# Substitutions in a minibinder against a molybdopterin synthase subunit

The target is the molybdopterin synthase sulfur carrier subunit of Candidatus Aeolococcus gillhamiae.

Target sequence: MTGSAPPLEIRVLLFGMLRERLHAARLCIHEPVATVSELWDVVTTGRPDVATTRGSVRCACNLEYCQWDAPLTNGDEVAFMPPVCGG

Starting binder sequence: PPLTKEEILKEIEEIRERHRSDSDELEYLFRRLRKIVENPTEKSLAQAREAIHEMKILNPEMAAELEELRDEIEAYLQ

In silico complex, binder last:
Amino acid sequence: MTGSAPPLEIRVLLFGMLRERLHAARLCIHEPVATVSELWDVVTTGRPDVATTRGSVRCACNLEYCQWDAPLTNGDEVAFMPPVCGG
Amino acid sequence: PPLTKEEILKEIEEIRERHRSDSDELEYLFRRLRKIVENPTEKSLAQAREAIHEMKILNPEMAAELEELRDEIEAYLQ
Repeated sequence: MTGSAPPLEIRVLLFGMLRERLHAARLCIHEPVATVSELWDVVTTGRPDVATTRGSVRCACNLEYCQWDAPLTNGDEVAFMPPVCGG
Repeated sequence: PPLTKEEILKEIEEIRERHRSDSDELEYLFRRLRKIVENPTEKSLAQAREAIHEMKILNPEMAAELEELRDEIEAYLQ
């Protein structure tokens, strides 16, 4: 449980089917998350049908593709990008 | 001779302005492409190719301009 860490402010960008299924293009998350993976868990809370698509999703932190275990810093921007169809 | 950083950044902006759209994803990819050109790393070539491929899928009307841009970025990064 990471709830003892101070919360971070993270801007989240959602594209494609993530934007459609979660009904949001942008979120501002203020939670005690340490990694991109933990951020994903917060963003997909209550939506296991979306959470299970993680394996097909790319993540970027501050405009650079990153690993799911990448650490977060306060003020980071994270984009979750499903595959672009037809590519 | 290969284009300079500033010439490539100007071309990126000109393409964006000619094809201005409501696509948040396309605008994000333009932001990524500008960062790649401004601050190259050892991964920049792969990242630029991927971004341009995605942009062509999102807006096929830009395809010819983006292919030319890709070639210019590749020459600049070498």

Every structure and outcome here reflects a computed prediction of the interface rather than a laboratory measurement.

## 1. p.Arg32Trp

What happens when tryptophan replaces Arg32 in the binder's helix 2?

Prediction: The substitution is expected to hurt, so the starting design remains the reference, the best design so far. Arg32 lies against target Leu63 and Tyr65, hydrogen bonding to Tyr65 and the Leu63 backbone. Tryptophan touches Tyr65 and Met81 but makes neither bond, and binder Glu54 loses its bond to Tyr65. The rigid ring may fit poorly here.

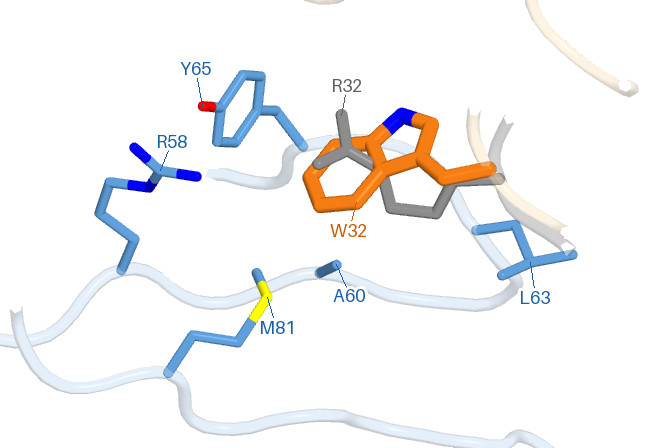
Binder p.Arg32Trp, old side chain gray and new orange, with target Leu63, Tyr65 and Met81 in blue. Only one of the repeated predictions is pictured each time, with dashes for its possible hydrogen bonds; the text counts only contacts that most of the models share.

## 2. p.Lys35Arg

Does it matter which positive side chain occupies position 35 of helix 2?

Prediction: Little change is expected, and the reference stays. Arginine keeps the lysine's contact with target Leu63 but gives up Glu64 and a hydrogen bond to the Asn62 backbone, suggesting that these contribute little.

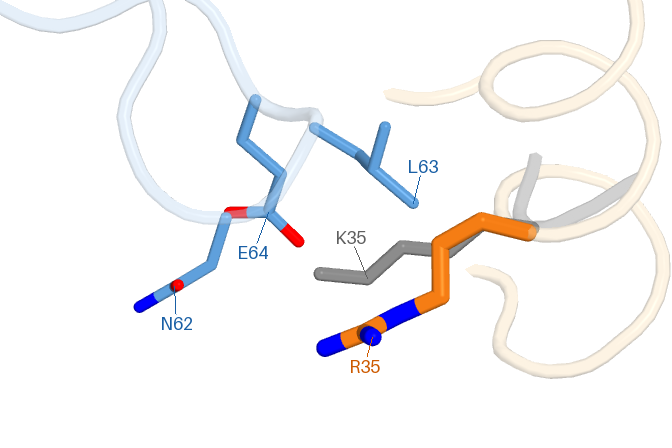
Binder p.Lys35Arg beside target Asn62, Leu63 and Glu64.

## 3. p.Glu25Tyr

What does an aromatic ring do in place of Glu25 in helix 2?

Prediction: This variant is predicted to bind more tightly and becomes the reference. Glutamate touches only target Phe15, while tyrosine also reaches Met81 and Val84. Covering more of this nonpolar surface plausibly explains the gain.

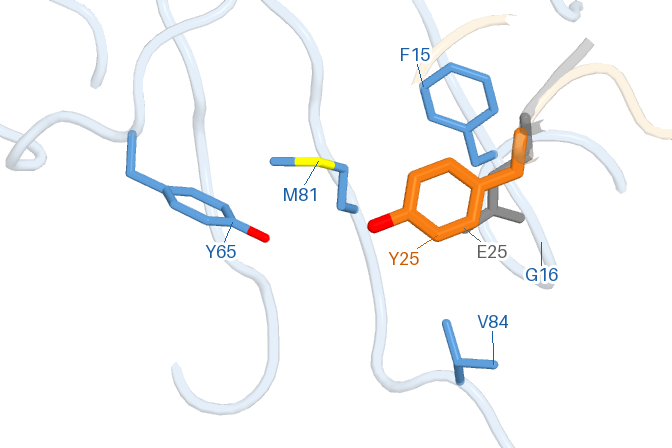
Binder p.Glu25Tyr with target Phe15, Met81 and Val84.

## 4. p.Lys35Glu

What if the charge at binder position 35 is reversed?

Prediction: Modelled binding is about the same, so lysine stays. In the current reference it forms a salt bridge with target Glu64 and bonds to the Asn62 backbone. Glutamate retains only the Leu63 contact, again implying that these polar links are dispensable.

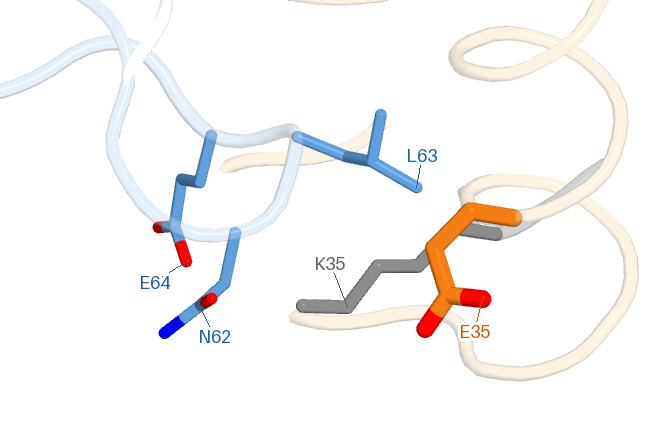
Binder p.Lys35Glu near target Asn62, Leu63 and Glu64.

## 5. p.Gln47Asp

How does a shorter, acidic side chain fare at position 47 of helix 3?

Prediction: Aspartate is expected to help and is carried forward. Glutamine rests against target Glu64, whereas aspartate only grazes Tyr65. These contacts do not explain the improvement.

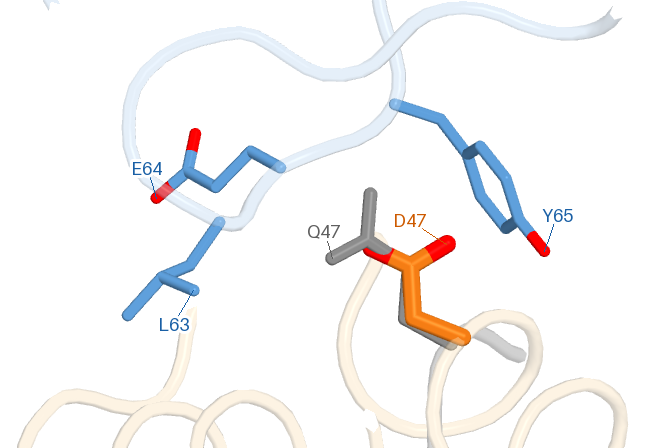
Binder p.Gln47Asp with target Glu64 and Tyr65.

## 6. p.Arg32Met

What does methionine do at binder position 32?

Prediction: Tighter binding is predicted, and Met32 joins the reference. It keeps arginine's contacts with target Leu63 and Tyr65 without the hydrogen bonds. Binder Lys43 gains a bond to the Tyr65 backbone and binder Asp47 settles against that residue, while binder Glu54 loosens from target Tyr65 and Val84. Since tryptophan also lacks arginine's bonds, the difference may lie in a flexible nonpolar chain that still fits against Leu63.

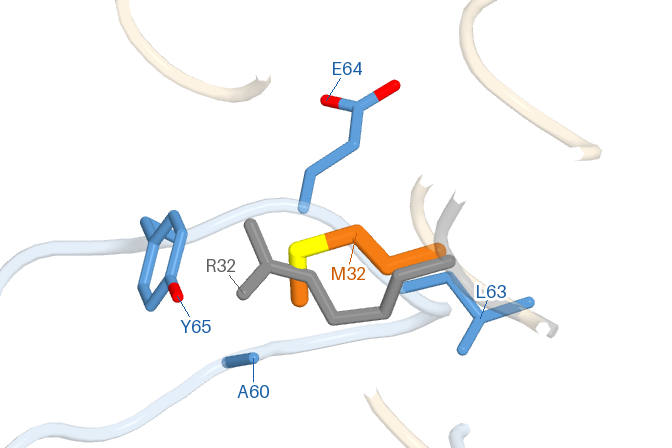
Binder p.Arg32Met beside target Leu63 and Tyr65.

## 7. p.Glu54Tyr

What follows when tyrosine replaces Glu54 in helix 3?

Prediction: The substitution is expected to be neutral and is not kept. Glutamate skims target Tyr65 and Val84, and tyrosine merely brushes Val84. Binder Tyr25 gains contact with target Pro82, including a backbone hydrogen bond, without evident benefit.

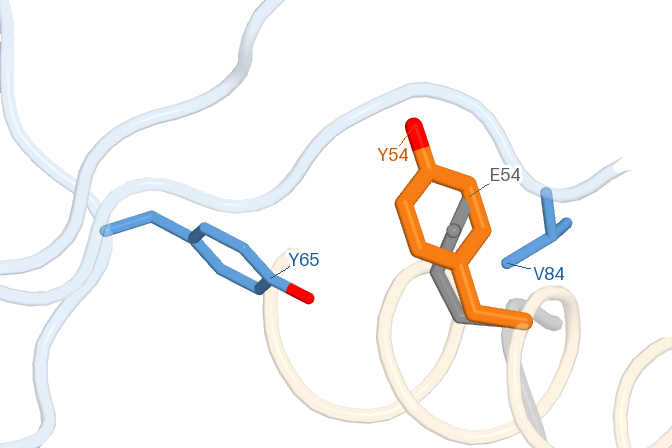
Binder p.Glu54Tyr near target Tyr65 and Val84.

## 8. p.Asp24Lys + p.Ile57Lys

What comes of placing lysines at position 24 in helix 2 and position 57 in helix 3?

Prediction: Computed binding holds level, and the reference stands. Lys24 keeps the contact with target Phe15 but loses aspartate's salt bridge to Arg19. Lys57 touches target Val84 as isoleucine does, perhaps through the hydrocarbon part of its chain.

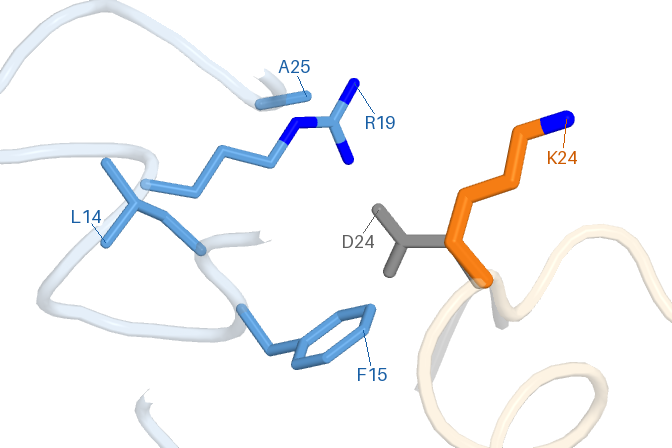
Binder p.Asp24Lys with target Phe15 and Arg19.

## 9. p.Tyr28Lys + p.Leu58Ile

How does the binder respond to lysine at position 28 in helix 2, together with isoleucine at position 58 in helix 3?

Prediction: The pair is expected to hurt badly and is dropped. In the reference, Tyr28 nestles among target Leu13, Phe15, Leu63, Ala79 and Met81, and binder Leu58 meets Val84. The variant cannot be placed reliably on the target, so its contacts are unknown. A charge in that hydrophobic patch is a likely cause, although the substitutions are not separated.

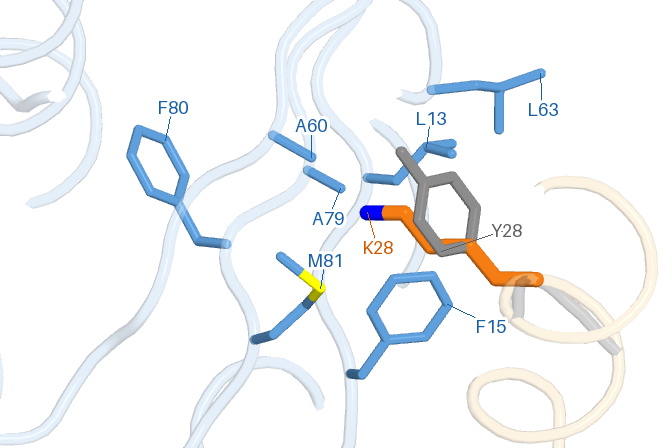
Binder p.Tyr28Lys, superimposed on the earlier design's pose, with target Leu13, Phe15, Leu63, Ala79 and Met81.

## 10. p.Thr41Arg

Does arginine at loop position 41 of the binder make a difference?

Prediction: No real shift is expected, and threonine stays. Threonine hardly reaches target Glu64, while arginine forms a salt bridge with it. Binder Lys43, however, loses its bond to the target Tyr65 backbone, so the changes may cancel.

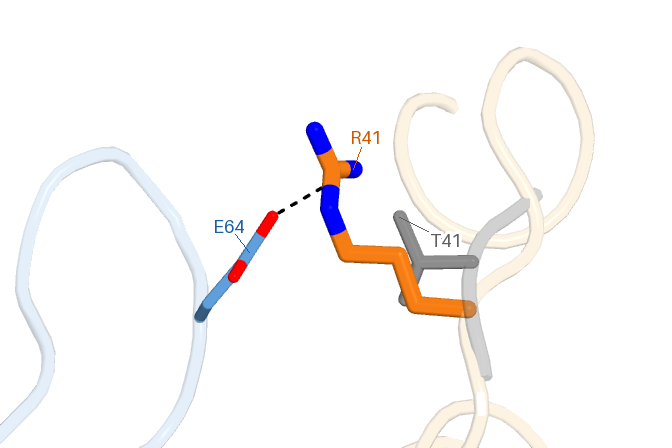
Binder p.Thr41Arg beside target Glu64.

## 11. p.Tyr28Val

What if binder Tyr28 becomes a small hydrophobic residue?

Prediction: The variant is predicted to bind more weakly and is set aside. Of the target patch that tyrosine covers, valine reaches only Phe15, and binder Arg31 loses its salt bridge to target Glu77. Hydrophobicity without sufficient size seems inadequate here.

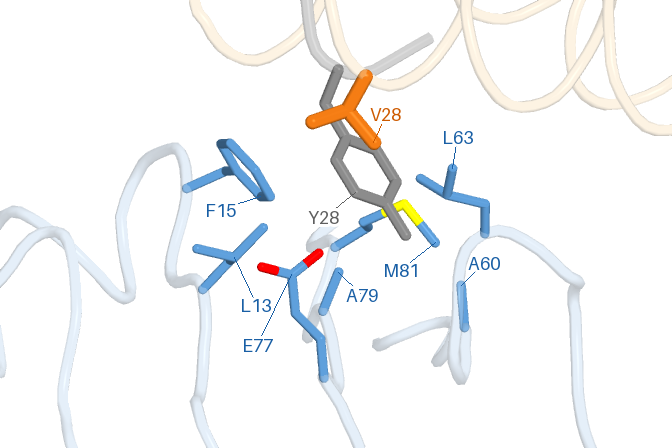
Binder p.Tyr28Val with target Leu13, Phe15, Leu63, Glu77 and Met81.

## 12. p.Asp47Val + p.Ile57Asp

What happens when helix 3 loses an acid at position 47 and gains one at position 57?

Prediction: Together they are expected to hurt, leaving the reference in place. The positions still touch target Tyr65 and Val84, respectively, but binder Lys35 and Lys43 lose their bonds to the target backbone. A carboxylate against nonpolar Val84 may be costly, as may removing Asp47; this variant cannot tell us which.

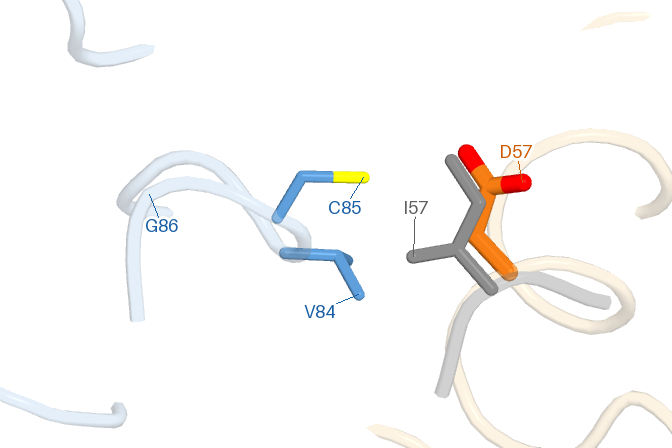
Binder p.Ile57Asp near target Val84 and Cys85.

## 13. p.Asp24Gln

How does a neutral amide behave at binder position 24?

Prediction: Expected binding is essentially unchanged, so aspartate remains. Glutamine still touches target Phe15 and replaces the salt bridge to Arg19 with a hydrogen bond. As in variant 8, the negative charge appears optional.

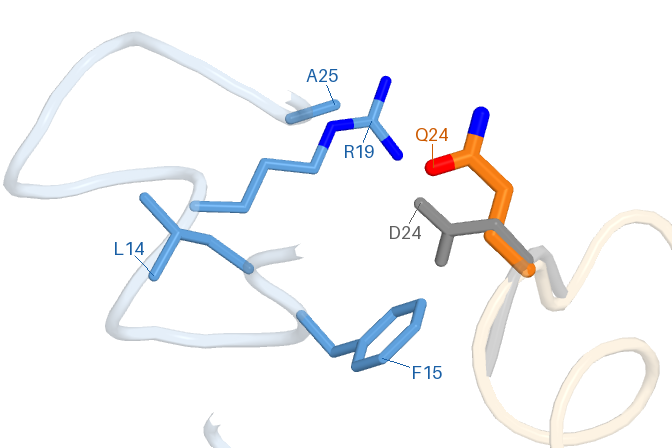
Binder p.Asp24Gln with target Phe15 and Arg19.

## 14. p.Tyr25Glu + p.Glu54Arg

What if binder position 25 returns to glutamate while position 54 becomes arginine?

Prediction: This combination is predicted to bind more tightly, and both substitutions enter the reference. Glu25 keeps target Phe15 but releases Met81 and Val84. Where Glu54 makes only glancing contact, Arg54 lies against Met81 and Val84 and hydrogen bonds to the target Pro82 backbone. Arginine may take over the tyrosine's role, though neither substitution is tested alone on this reference.

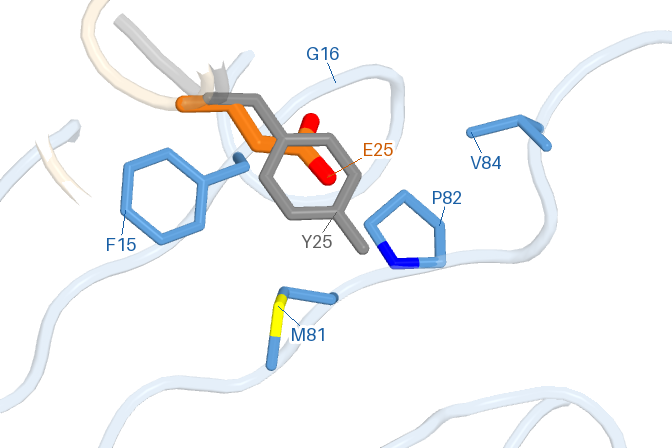
Binder p.Tyr25Glu with target Phe15, Met81, Pro82 and Val84.

## 15. p.Tyr28Arg

What does a long, positive side chain do at binder position 28?

Prediction: Far weaker binding is predicted, and tyrosine stays. Tyr28 contacts target Leu13, Phe15, Ala60, Leu63 and Ala79, whereas arginine finds no consistent partner and the binder sits differently. Length apparently cannot make up for charge in this nonpolar patch.

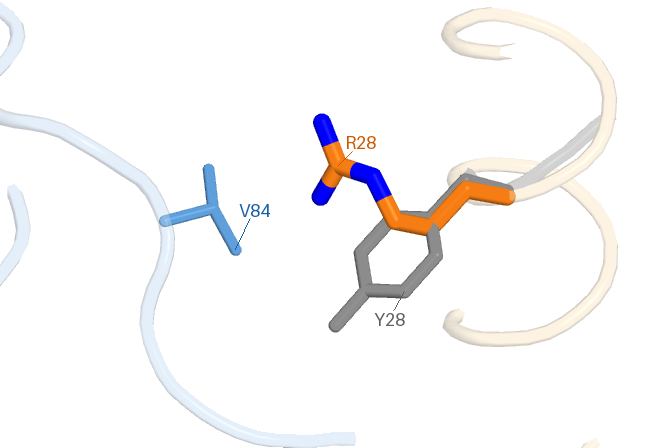
Binder p.Tyr28Arg with target Val84, the old binder superimposed on the variant's pose.

## 16. p.Tyr28Phe + p.Ile57Met

What results from removing the hydroxyl of binder Tyr28 while changing Ile57 to methionine?

Prediction: The pair is expected to make little difference and is not adopted. Phenylalanine preserves tyrosine's contacts and adds target Met81, while methionine still meets Val84. Binder Asp47 loses a bond to the target Tyr65 backbone. The ring at position 28 seems to matter more than its hydroxyl.

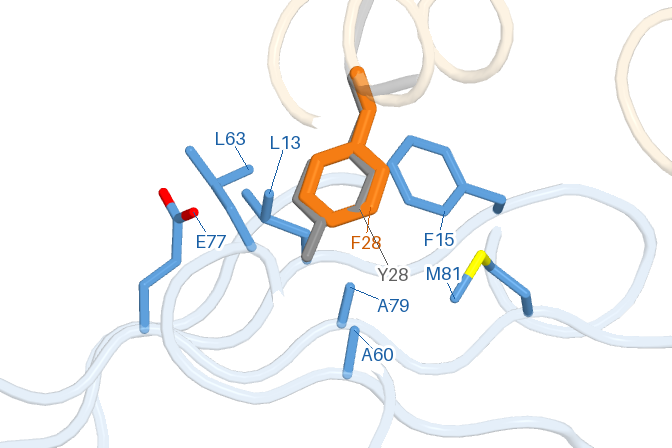
Binder p.Tyr28Phe among target Leu13, Phe15, Ala60, Leu63, Ala79 and Met81.

## What does this target want from a binder?

The best design is variant 14, predicted to bind far more tightly than the start. It carries p.Arg32Met + p.Gln47Asp + p.Glu54Arg, with position 25 back at glutamate.

Final binder sequence: PPLTKEEILKEIEEIRERHRSDSDELEYLFRMLRKIVENPTEKSLADAREAIHRMKILNPEMAAELEELRDEIEAYLQ

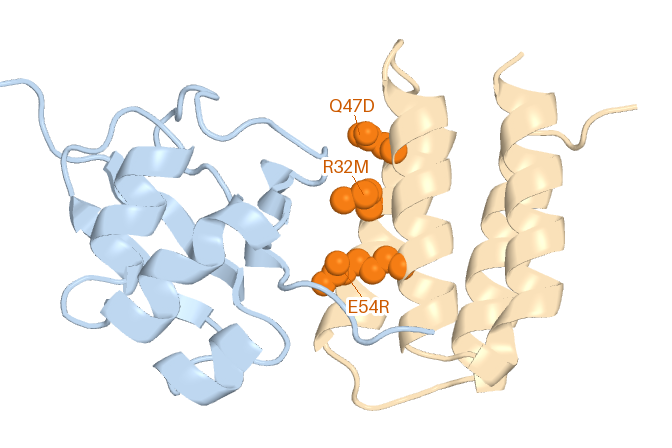
The final complex, target pale blue and binder pale orange, with side chains that differ from the start as orange spheres.

Above all, the predictions favor an aromatic ring at binder position 28, covering the target's hydrophobic patch around Leu13, Phe15, Leu63 and Ala79. At position 32 they favor flexible, nonpolar methionine against target Leu63 and Tyr65, and at position 47 aspartate, which in the final design bonds to the Tyr65 backbone.

They also appear to reward covering target Met81 and Val84, either with binder Tyr25 or, better, with Arg54 in the design bearing Glu25. Binder positions 24, 35 and 41 tolerate the substitutions tried, and their salt bridges seem to add little.

The predictions argue against a small or positively charged residue at position 28, tryptophan at position 32, and valine at position 47 combined with aspartate at position 57.